# Fitting a nanobody to a repressor protein

The surface this nanobody covers on its target, a repressor protein, is a short helical stretch and the start of the loop that follows. It mixes nonpolar proline, alanine and leucine side chains with lysine, serine and glutamates.

Target sequence: MKDRELIERLGGTAAVAVSLGTSYQRVYNWTTRGIPPAVKLEHPELFLSEEPPVLPRRKRGRAAKPSEETPEPTP

Starting nanobody: QVQLVESGGALVQPGGSLRLSCAASGFTSSIDAARWYRQAPGKEREWVAGMLYDNGVTSYEDSVKGRFTISRDDARNTVYLQMNSLKPEDTAVYYCNVYSGRNYWGQGTQVTVSS

Modelled complex:
Amino acid sequence: MKDRELIERLGGTAAVAVSLGTSYQRVYNWTTRGIPPAVKLEHPELFLSEEPPVLPRRKRGRAAKPSEETPEPTP
Amino acid sequence: QVQLVESGGALVQPGGSLRLSCAASGFTSSIDAARWYRQAPGKEREWVAGMLYDNGVTSYEDSVKGRFTISRDDARNTVYLQMNSLKPEDTAVYYCNVYSGRNYWGQGTQVTVSS
């Protein structure tokens, strides 16, 4: 599987960037230059798996939350 | 019944060398990567070195670059870590990891660098 296809199967550039704590641009560059060997070795379950997971994606500019509560501490 | 067995850990003086071995057996699928980790007392396990099997490319944590070398012997199904110019901060239990569809771990081998 090519590295570009793998990034897509993982959920796309944004999902990978969020999961690794790195920039969108850095992961986007991997789609053309390949994923660095050090990154594959640090995260083999993502990049060396025959069945890579689908990563959660942090949405850009989420419009609203249905509800948000801060639990009151017990006295 | 996959098994990884590390060996070669010892007590050594600063500046010394050790070679760790990781004998792999029982794998029915291809090995995709081998890695060495270490864990010092009271610290989190940290990655040290790794090798991709498909192209032989290696990578190292910055503090060991130029001193440590990962290699393999496919005929013996063994992964090595050659450690040169050892420092007291290299003291740790060293773990072999092999990725073949999942992560497999060895039991660890103790390396102690002390004068």
């Amino acid at each position: 599987m090519k590295d570009r296809e793998l990034i897509e199967r993982l959920g796309g550039t944004a999902a990978v960037a969020v999961s690794l704590g790195t920039s969108y641009q850095r992961v986007y560059n991997w789609t053309t230059r390949g994923i660095p060997p050090a990154v594959k070795l640090e995260h083999p379950e993502l990049f060396l798996s025959e069945e890579p997971p689908v990563l959660p994606r942090r949405k850009r500019g989420r419009a609203a939350k249905p509800s948000e509560e801060t639990p009151e501490p017990t006295p | 019944q996959v098994q990884l067995v590390e060996s070669g850990g010892a007590l050594v003086q600063p500046g010394g060398s050790l070679r760790l071995s990781c004998a792999a057996s029982g794998f029915t699928s291809s090995i995709d990567a081998a890695r060495w980790y270490r864990q010092a007392p009271g610290k989190e396990r940290e990655w040290v070195a790794g090798m991709l099997y498909d192209n032989g490319v290696t990578s190292y944590e910055d503090s060991v670059k130029g001193r440590f070398t990962i290699s393999r012997d496919d005929a013996r199904n063994t992964v090595y870590l050659q450690m040169n110019s050892l420092k007291p901060e290299d003291t740790a239990v060293y773990y072999c990891n092999v990725y073949s569809g999942r992560n497999y771990w060895g039991q660890g081998t103790q390396v102690t660098v002390s004068s």

All structures and binding effects described here are computed predictions, not laboratory measurements. Residues are numbered sequentially along each chain, not by an antibody scheme.

At the start, the binder's Asp32, in CDR1, lies against target Leu48, while Arg35 contacts Leu41 and Pro44 and hydrogen-bonds to the Leu41 backbone. In CDR2, Leu52 sits among target Pro37, Lys40, Leu41 and Leu48, Val57 meets Pro37, and Ser59 meets Ala38. In CDR3, Tyr99 covers target Pro44, Glu45 and Leu48. Every change is made to the binder, and each step is compared with the working design, the best one so far.

## 1. Asp32Tyr

With Asp32Tyr in CDR1, computed binding goes up sharply. Aspartate contacts only target Leu48; tyrosine keeps that contact, lies against Glu50 and hydrogen-bonds to it. An aromatic ring probably suits the leucine better than a carboxylate does, and the change also removes a negative charge near the glutamate. Tyr32 enters the working design.

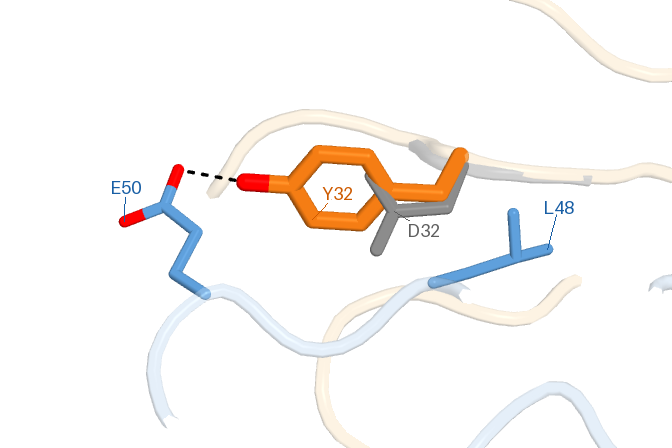
Asp32Tyr beside target Leu48 and Glu50, with the old binder laid onto the new pose; the old side chain is gray, the new one orange and the target's residues blue. These views use one predicted model apiece and draw its polar contacts as dashes; the text follows the consensus of the predictions, so the two can differ.

## 2. Tyr32Gln, Arg35Gln, Leu52Phe, Tyr99Asn

Together, Tyr32Gln, Arg35Gln, Leu52Phe and Tyr99Asn are predicted to be very harmful. They alter contacts around target Leu41 and Leu48 from all three CDRs, and the binder can no longer be placed reliably. No single change can be blamed, and none is kept.

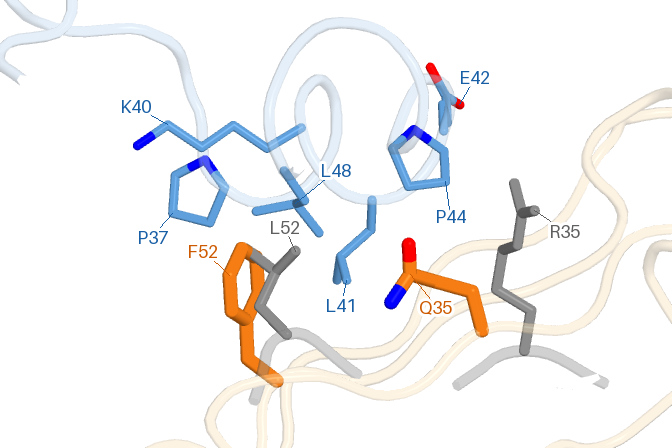
Leu52Phe and Arg35Gln with target Pro37, Lys40, Leu41, Glu42, Pro44 and Leu48.

## 3. Ala33Leu

Ala33Leu in CDR1 ranks far worse. Alanine only grazes target Leu41 and Leu48, so a larger nonpolar group might seem a way to reach them, yet leucine leaves the binding pose uncertain. There may be too little room for it. Ala33 stays.

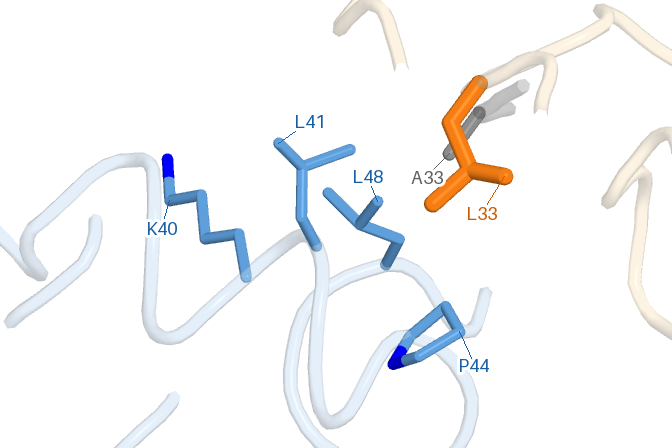
Ala33Leu near target Lys40, Leu41, Pro44 and Leu48.

## 4. Leu52Lys

Leu52Lys in CDR2 sends computed binding far down. Leucine nestles among target Pro37, Lys40, Leu41 and Leu48, whereas lysine yields no dependable complex. A positive charge is probably costly in this largely nonpolar spot, especially beside Lys40. Leu52 is retained.

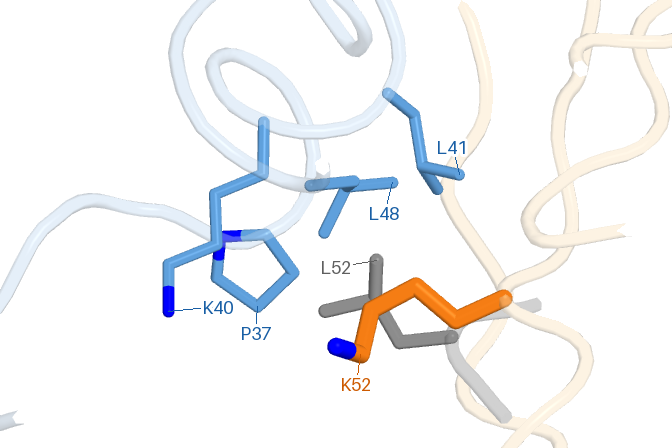
Leu52Lys among target Pro37, Lys40, Leu41 and Leu48.

## 5. Tyr99Gln

In CDR3, Tyr99Gln is predicted to be strongly harmful. Tyrosine spans target Pro44, Glu45 and Leu48, and with glutamine the binder's position becomes doubtful. Aromatic rings stack well on proline, and a flexible amide is likely a poor substitute. The change is dropped.

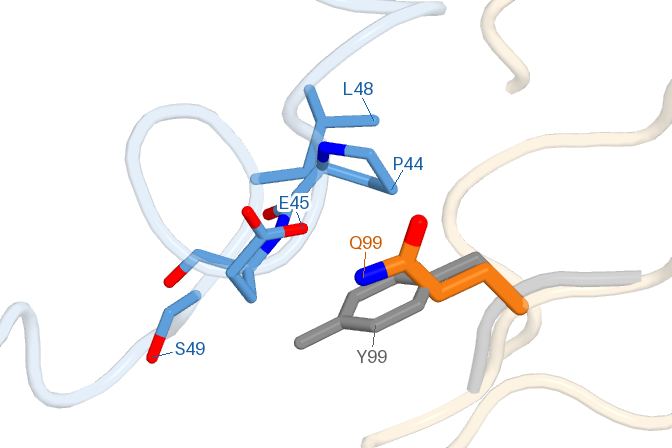
Tyr99Gln laid onto the earlier design's pose, with target Pro44, Glu45, Leu48 and Ser49.

## 6. Arg35Ile

The Arg35Ile variant ranks worse. Isoleucine still meets target Pro44 but loses Leu41, including the backbone hydrogen bond, which its side chain cannot form. The pose shifts: binder Trp47 now bonds to that backbone and contacts Leu41 and Glu42, while Tyr32 lets go of target Glu50 and Leu52 of target Lys40. The gains apparently do not cover the losses, and Arg35 stays.

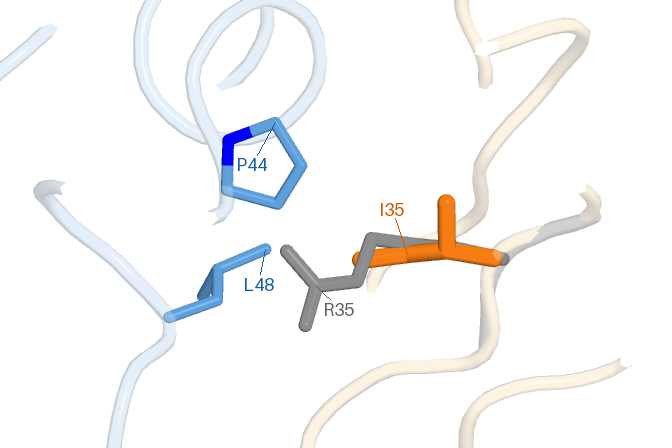
Arg35Ile with target Pro44 and Leu48, the old binder laid onto the new pose.

## 7. Arg35Asn, Gly50Tyr, Ser59Phe, Tyr99Lys

Combining Arg35Asn, Gly50Tyr, Ser59Phe and Tyr99Lys lowers computed binding greatly. In CDR2, Gly50 only brushes target Leu41, and Ser59 brushes Ala38 and Leu41. Large rings could crowd these spots, but replacing Arg35 and Tyr99 could equally explain why no trustworthy pose emerges. The set is discarded.

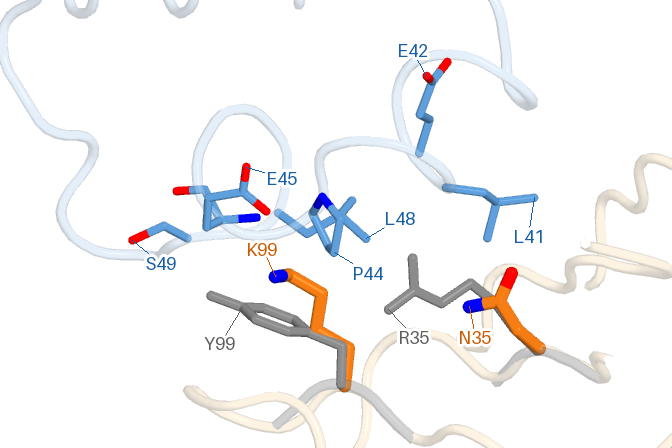
Tyr99Lys and Arg35Asn laid onto the earlier pose, with target residues including Leu41, Pro44, Glu45 and Leu48.

## 8. Tyr99His

Tyr99His ranks far worse. Histidine is aromatic, but smaller and more polar than tyrosine, and it may cover target Pro44 and Leu48 too poorly. The binder's placement is unreliable, and the working design keeps Tyr99.

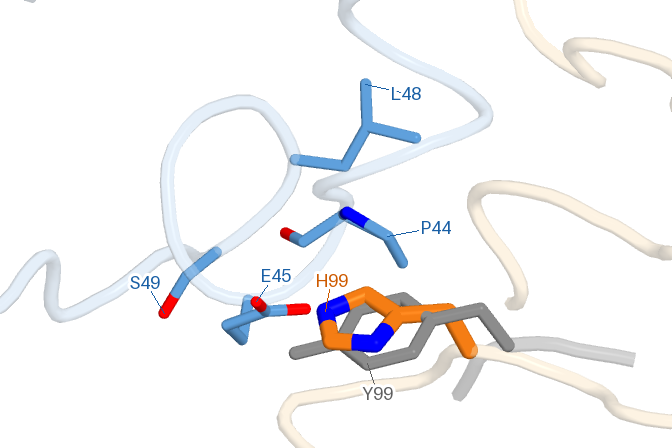
Tyr99His beside target Pro44, Glu45, Leu48 and Ser49.

## 9. Arg35Gln, Gly50Arg, Leu52Met, Tyr99Asp

The set Arg35Gln, Gly50Arg, Leu52Met and Tyr99Asp is predicted to be very harmful. In the previous arrangement, it would put an acid near target Glu45 and a bulky cation near Leu41. Either could hurt, but with simultaneous changes and no credible pose, the cause remains open. None carries forward.

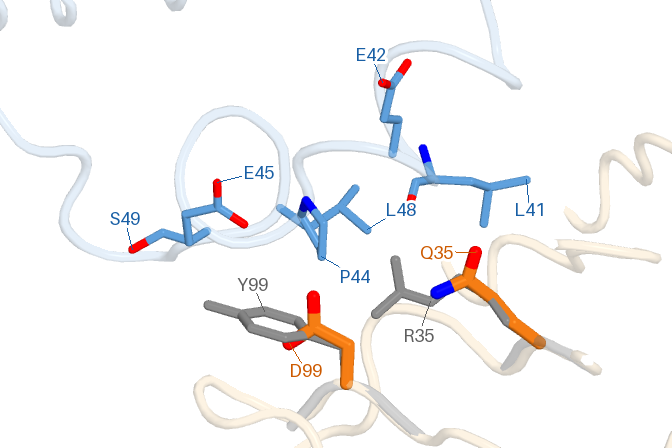
Tyr99Asp and Arg35Gln laid onto the earlier pose, with target residues including Leu41, Pro44, Glu45 and Leu48.

## 10. Tyr32Phe

Tyr32Phe is predicted to be harmless, ranking about the same. Phenylalanine still rests on target Leu48 and Glu50 but lacks the hydroxyl that bonds to Glu50. This suggests that the gain in step 1 owes little to that hydrogen bond and more to the ring, or to removing the charge. Tyr32 remains.

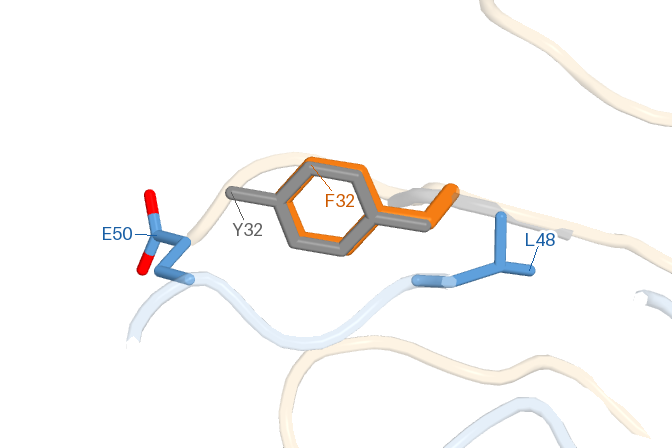
Tyr32Phe next to target Leu48 and Glu50.

## 11. Tyr32Asp, Leu52Gly, Val57Thr, Tyr99Ser

With Tyr32Asp, Leu52Gly, Val57Thr and Tyr99Ser, computed binding goes down steeply, and no convincing complex is found. The changes strip much of the nonpolar surface facing target Pro37, Leu41, Pro44 and Leu48, a plausible joint cause. The working design is unchanged.

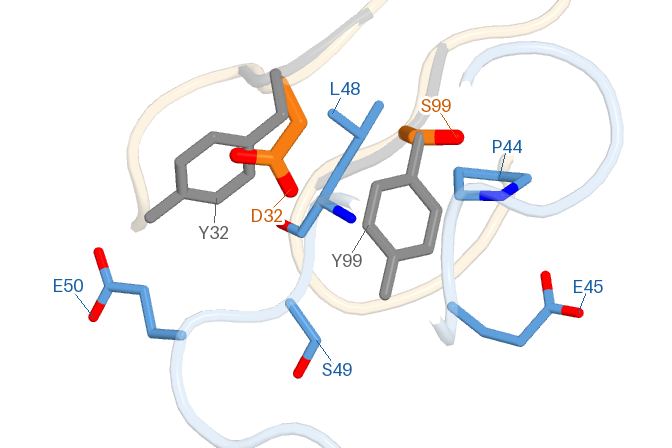
Tyr99Ser and Tyr32Asp laid onto the earlier pose, with target Pro44, Glu45, Leu48, Ser49 and Glu50.

## 12. Val57Phe

Val57Phe in CDR2 is predicted to be helpful. Valine reaches only target Pro37, while phenylalanine extends over Ala38 and Leu41 as well. Elsewhere, binder Tyr99 gains contact with target Ser49. The ring probably covers nonpolar surface that valine leaves open, and Phe57 joins the working design.

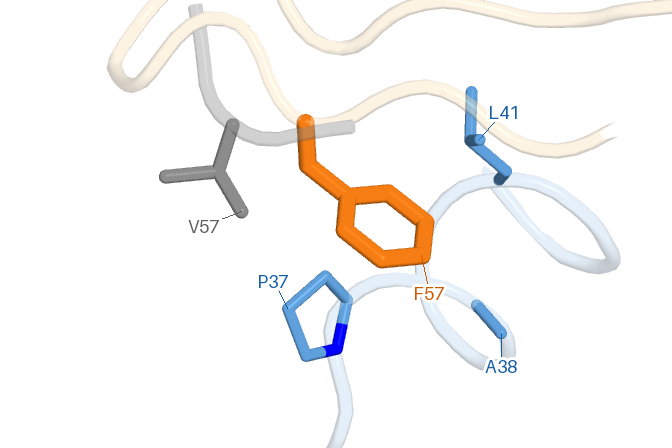
Val57Phe with target Pro37, Ala38 and Leu41.

## 13. Ser30Pro

Ser30Pro in CDR1 leaves computed binding about level. Neither residue makes lasting contact with the target, and the loop seems to tolerate proline's stiffer backbone. The change is not adopted at this step.

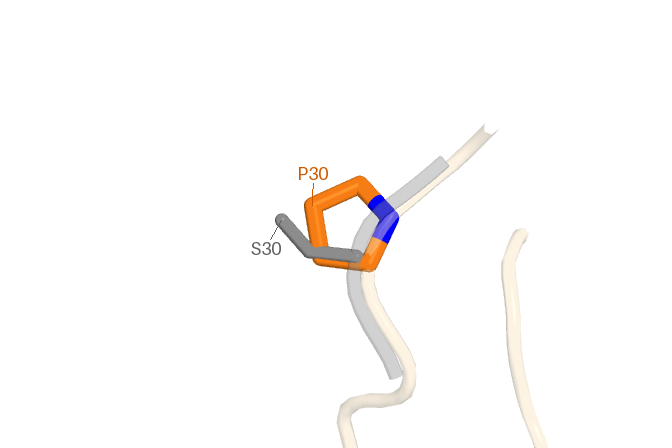
Ser30Pro, with no target residue close enough to be drawn.

## 14. Ser29His, Ser30Pro, Gly101Lys, Arg102Thr

With Ser29His and Ser30Pro in CDR1 and Gly101Lys and Arg102Thr in CDR3, the design ranks better. None of the old residues engages the target consistently. Now His29 leans on target Glu50 and hydrogen-bonds to it, Pro30 and Lys101 skim the same glutamate, and Thr102 stays clear. His29 offers the most visible explanation, but it is not tested alone, so the credit belongs to the set. All four carry forward.

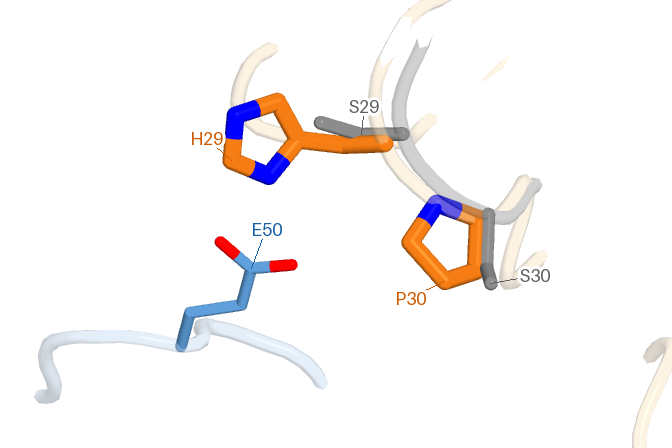
Ser29His and Ser30Pro near target Glu50.

## 15. Arg35Leu

After Arg35Leu, computed binding drops a long way. Leucine makes only glancing contact with target Leu41 and Pro44, and the backbone hydrogen bond is gone. Binder Tyr32 also loses target Leu48, and Tyr99 loses Ser49. As with isoleucine, a nonpolar side chain seems unable to replace arginine's reach and hydrogen bonding. Arg35 is kept.

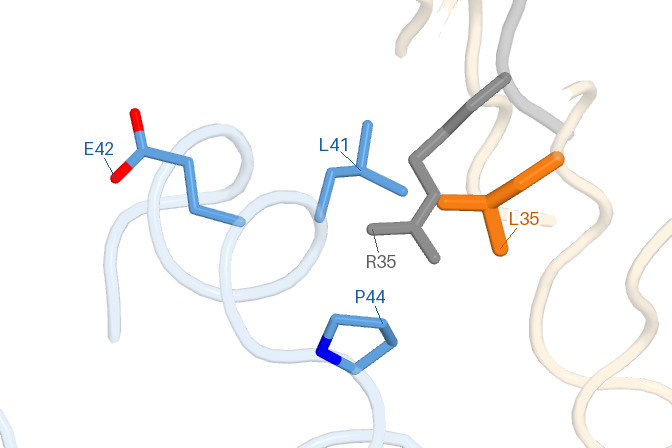
Arg35Leu beside target Leu41, Glu42 and Pro44.

## 16. Phe57His, Lys101Arg, Thr102Arg, Asn103His

A variant with Phe57His, Lys101Arg, Thr102Arg and Asn103His ranks far worse. In CDR3, faint contacts become definite: Arg101 forms a salt bridge with target Glu50, and His103 meets Pro44 and hydrogen-bonds to Glu45, while Arg102 finds no steady partner. However, His57 retains only target Pro37, giving up Ala38 and Leu41, binder His29 loses Glu50, and Arg35 loses Pro44. The new polar contacts apparently fail to repay these losses, though no change is isolated. The set is rejected.

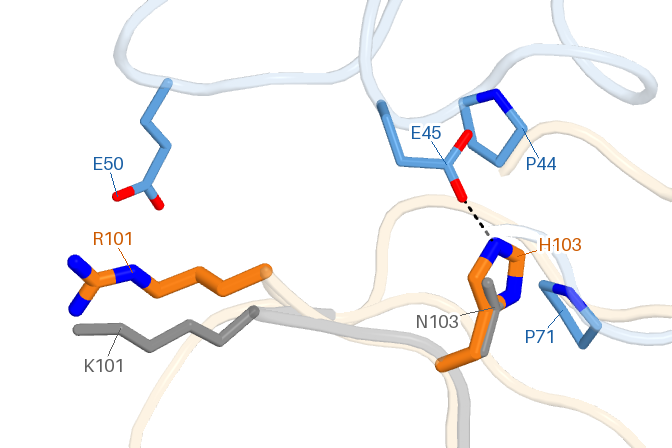
Asn103His and Lys101Arg with target Pro44, Glu45, Glu50 and Pro71, the old binder laid onto the new pose.

## 17. Tyr99Leu

Tyr99Leu is predicted to be highly harmful. Leucine holds on to target Pro44 and Leu48 but misses Glu45 and Ser49, and binder Tyr32 slips off Leu48. Taken with glutamine and histidine, this suggests that the site needs a broad aromatic side chain, and that hydrophobicity alone is insufficient. Tyr99 stays.

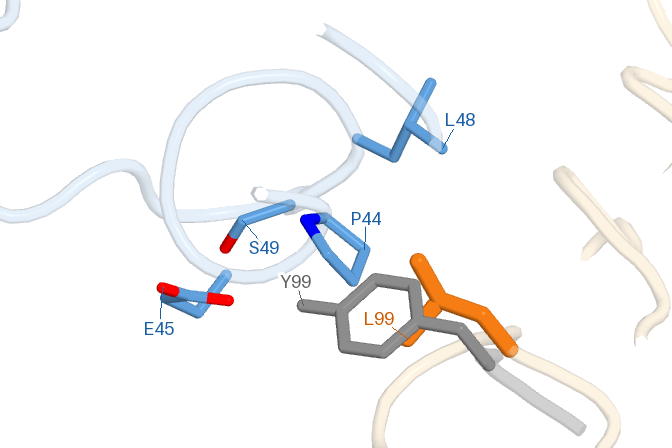
Tyr99Leu with target Pro44, Glu45, Leu48 and Ser49.

## 18. Pro30Tyr, Tyr32Ile, Arg35Trp, Lys101Asn

Pro30Tyr, Tyr32Ile, Arg35Trp and Lys101Asn together bring computed binding far down and leave the pose unresolved. Pro30 and Lys101 have only slight contact with target Glu50, so losing the Tyr32 ring and the Arg35 bond to Leu41 seems the likelier cause, though the effects cannot be separated. None is kept.

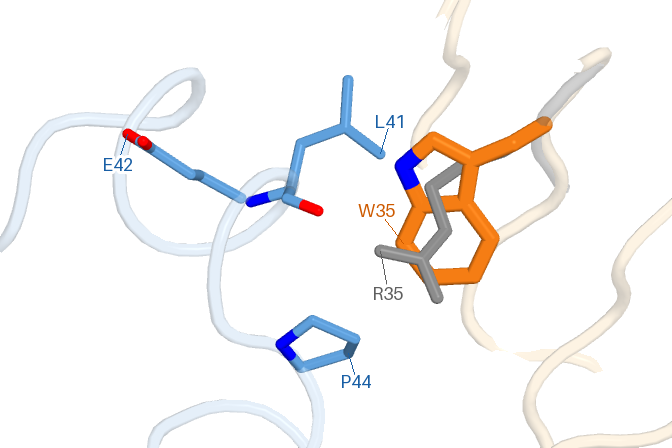
Arg35Trp laid onto the earlier pose, with target Leu41, Glu42 and Pro44.

## The final design and what the target asks for

The best design carries Ser29His, Ser30Pro, Asp32Tyr, Val57Phe, Gly101Lys and Arg102Thr. It ranks far better than the start, and its interface is predicted with moderate confidence.

Final nanobody: QVQLVESGGALVQPGGSLRLSCAASGFTHPIYAARWYRQAPGKEREWVAGMLYDNGFTSYEDSVKGRFTISRDDARNTVYLQMNSLKPEDTAVYYCNVYSKTNYWGQGTQVTVSS

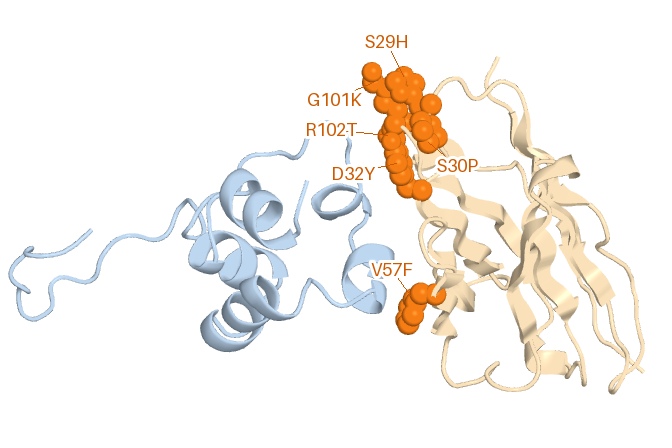
The whole final complex, with the target pale blue, the binder pale orange and the side chains that differ from the start as orange spheres.

The predictions favor a binder that covers the target's nonpolar Pro37, Ala38, Leu41, Pro44 and Leu48 with aromatic and aliphatic side chains. On the binder, that means tyrosine or phenylalanine at 32, leucine at 52, phenylalanine at 57 and tyrosine at 99. They also favor arginine at 35, which reaches the backbone of target Leu41. Histidine at 29, bonded to target Glu50, is part of a favored combination, although its own share is unknown.

The predictions argue against aspartate at binder position 32, lysine at 52, added bulk at 33, aliphatic replacements at 35 and smaller side chains at 99. They also discourage replacing several central contacts at once, or giving up established contacts in exchange for new polar bonds to the target's glutamates.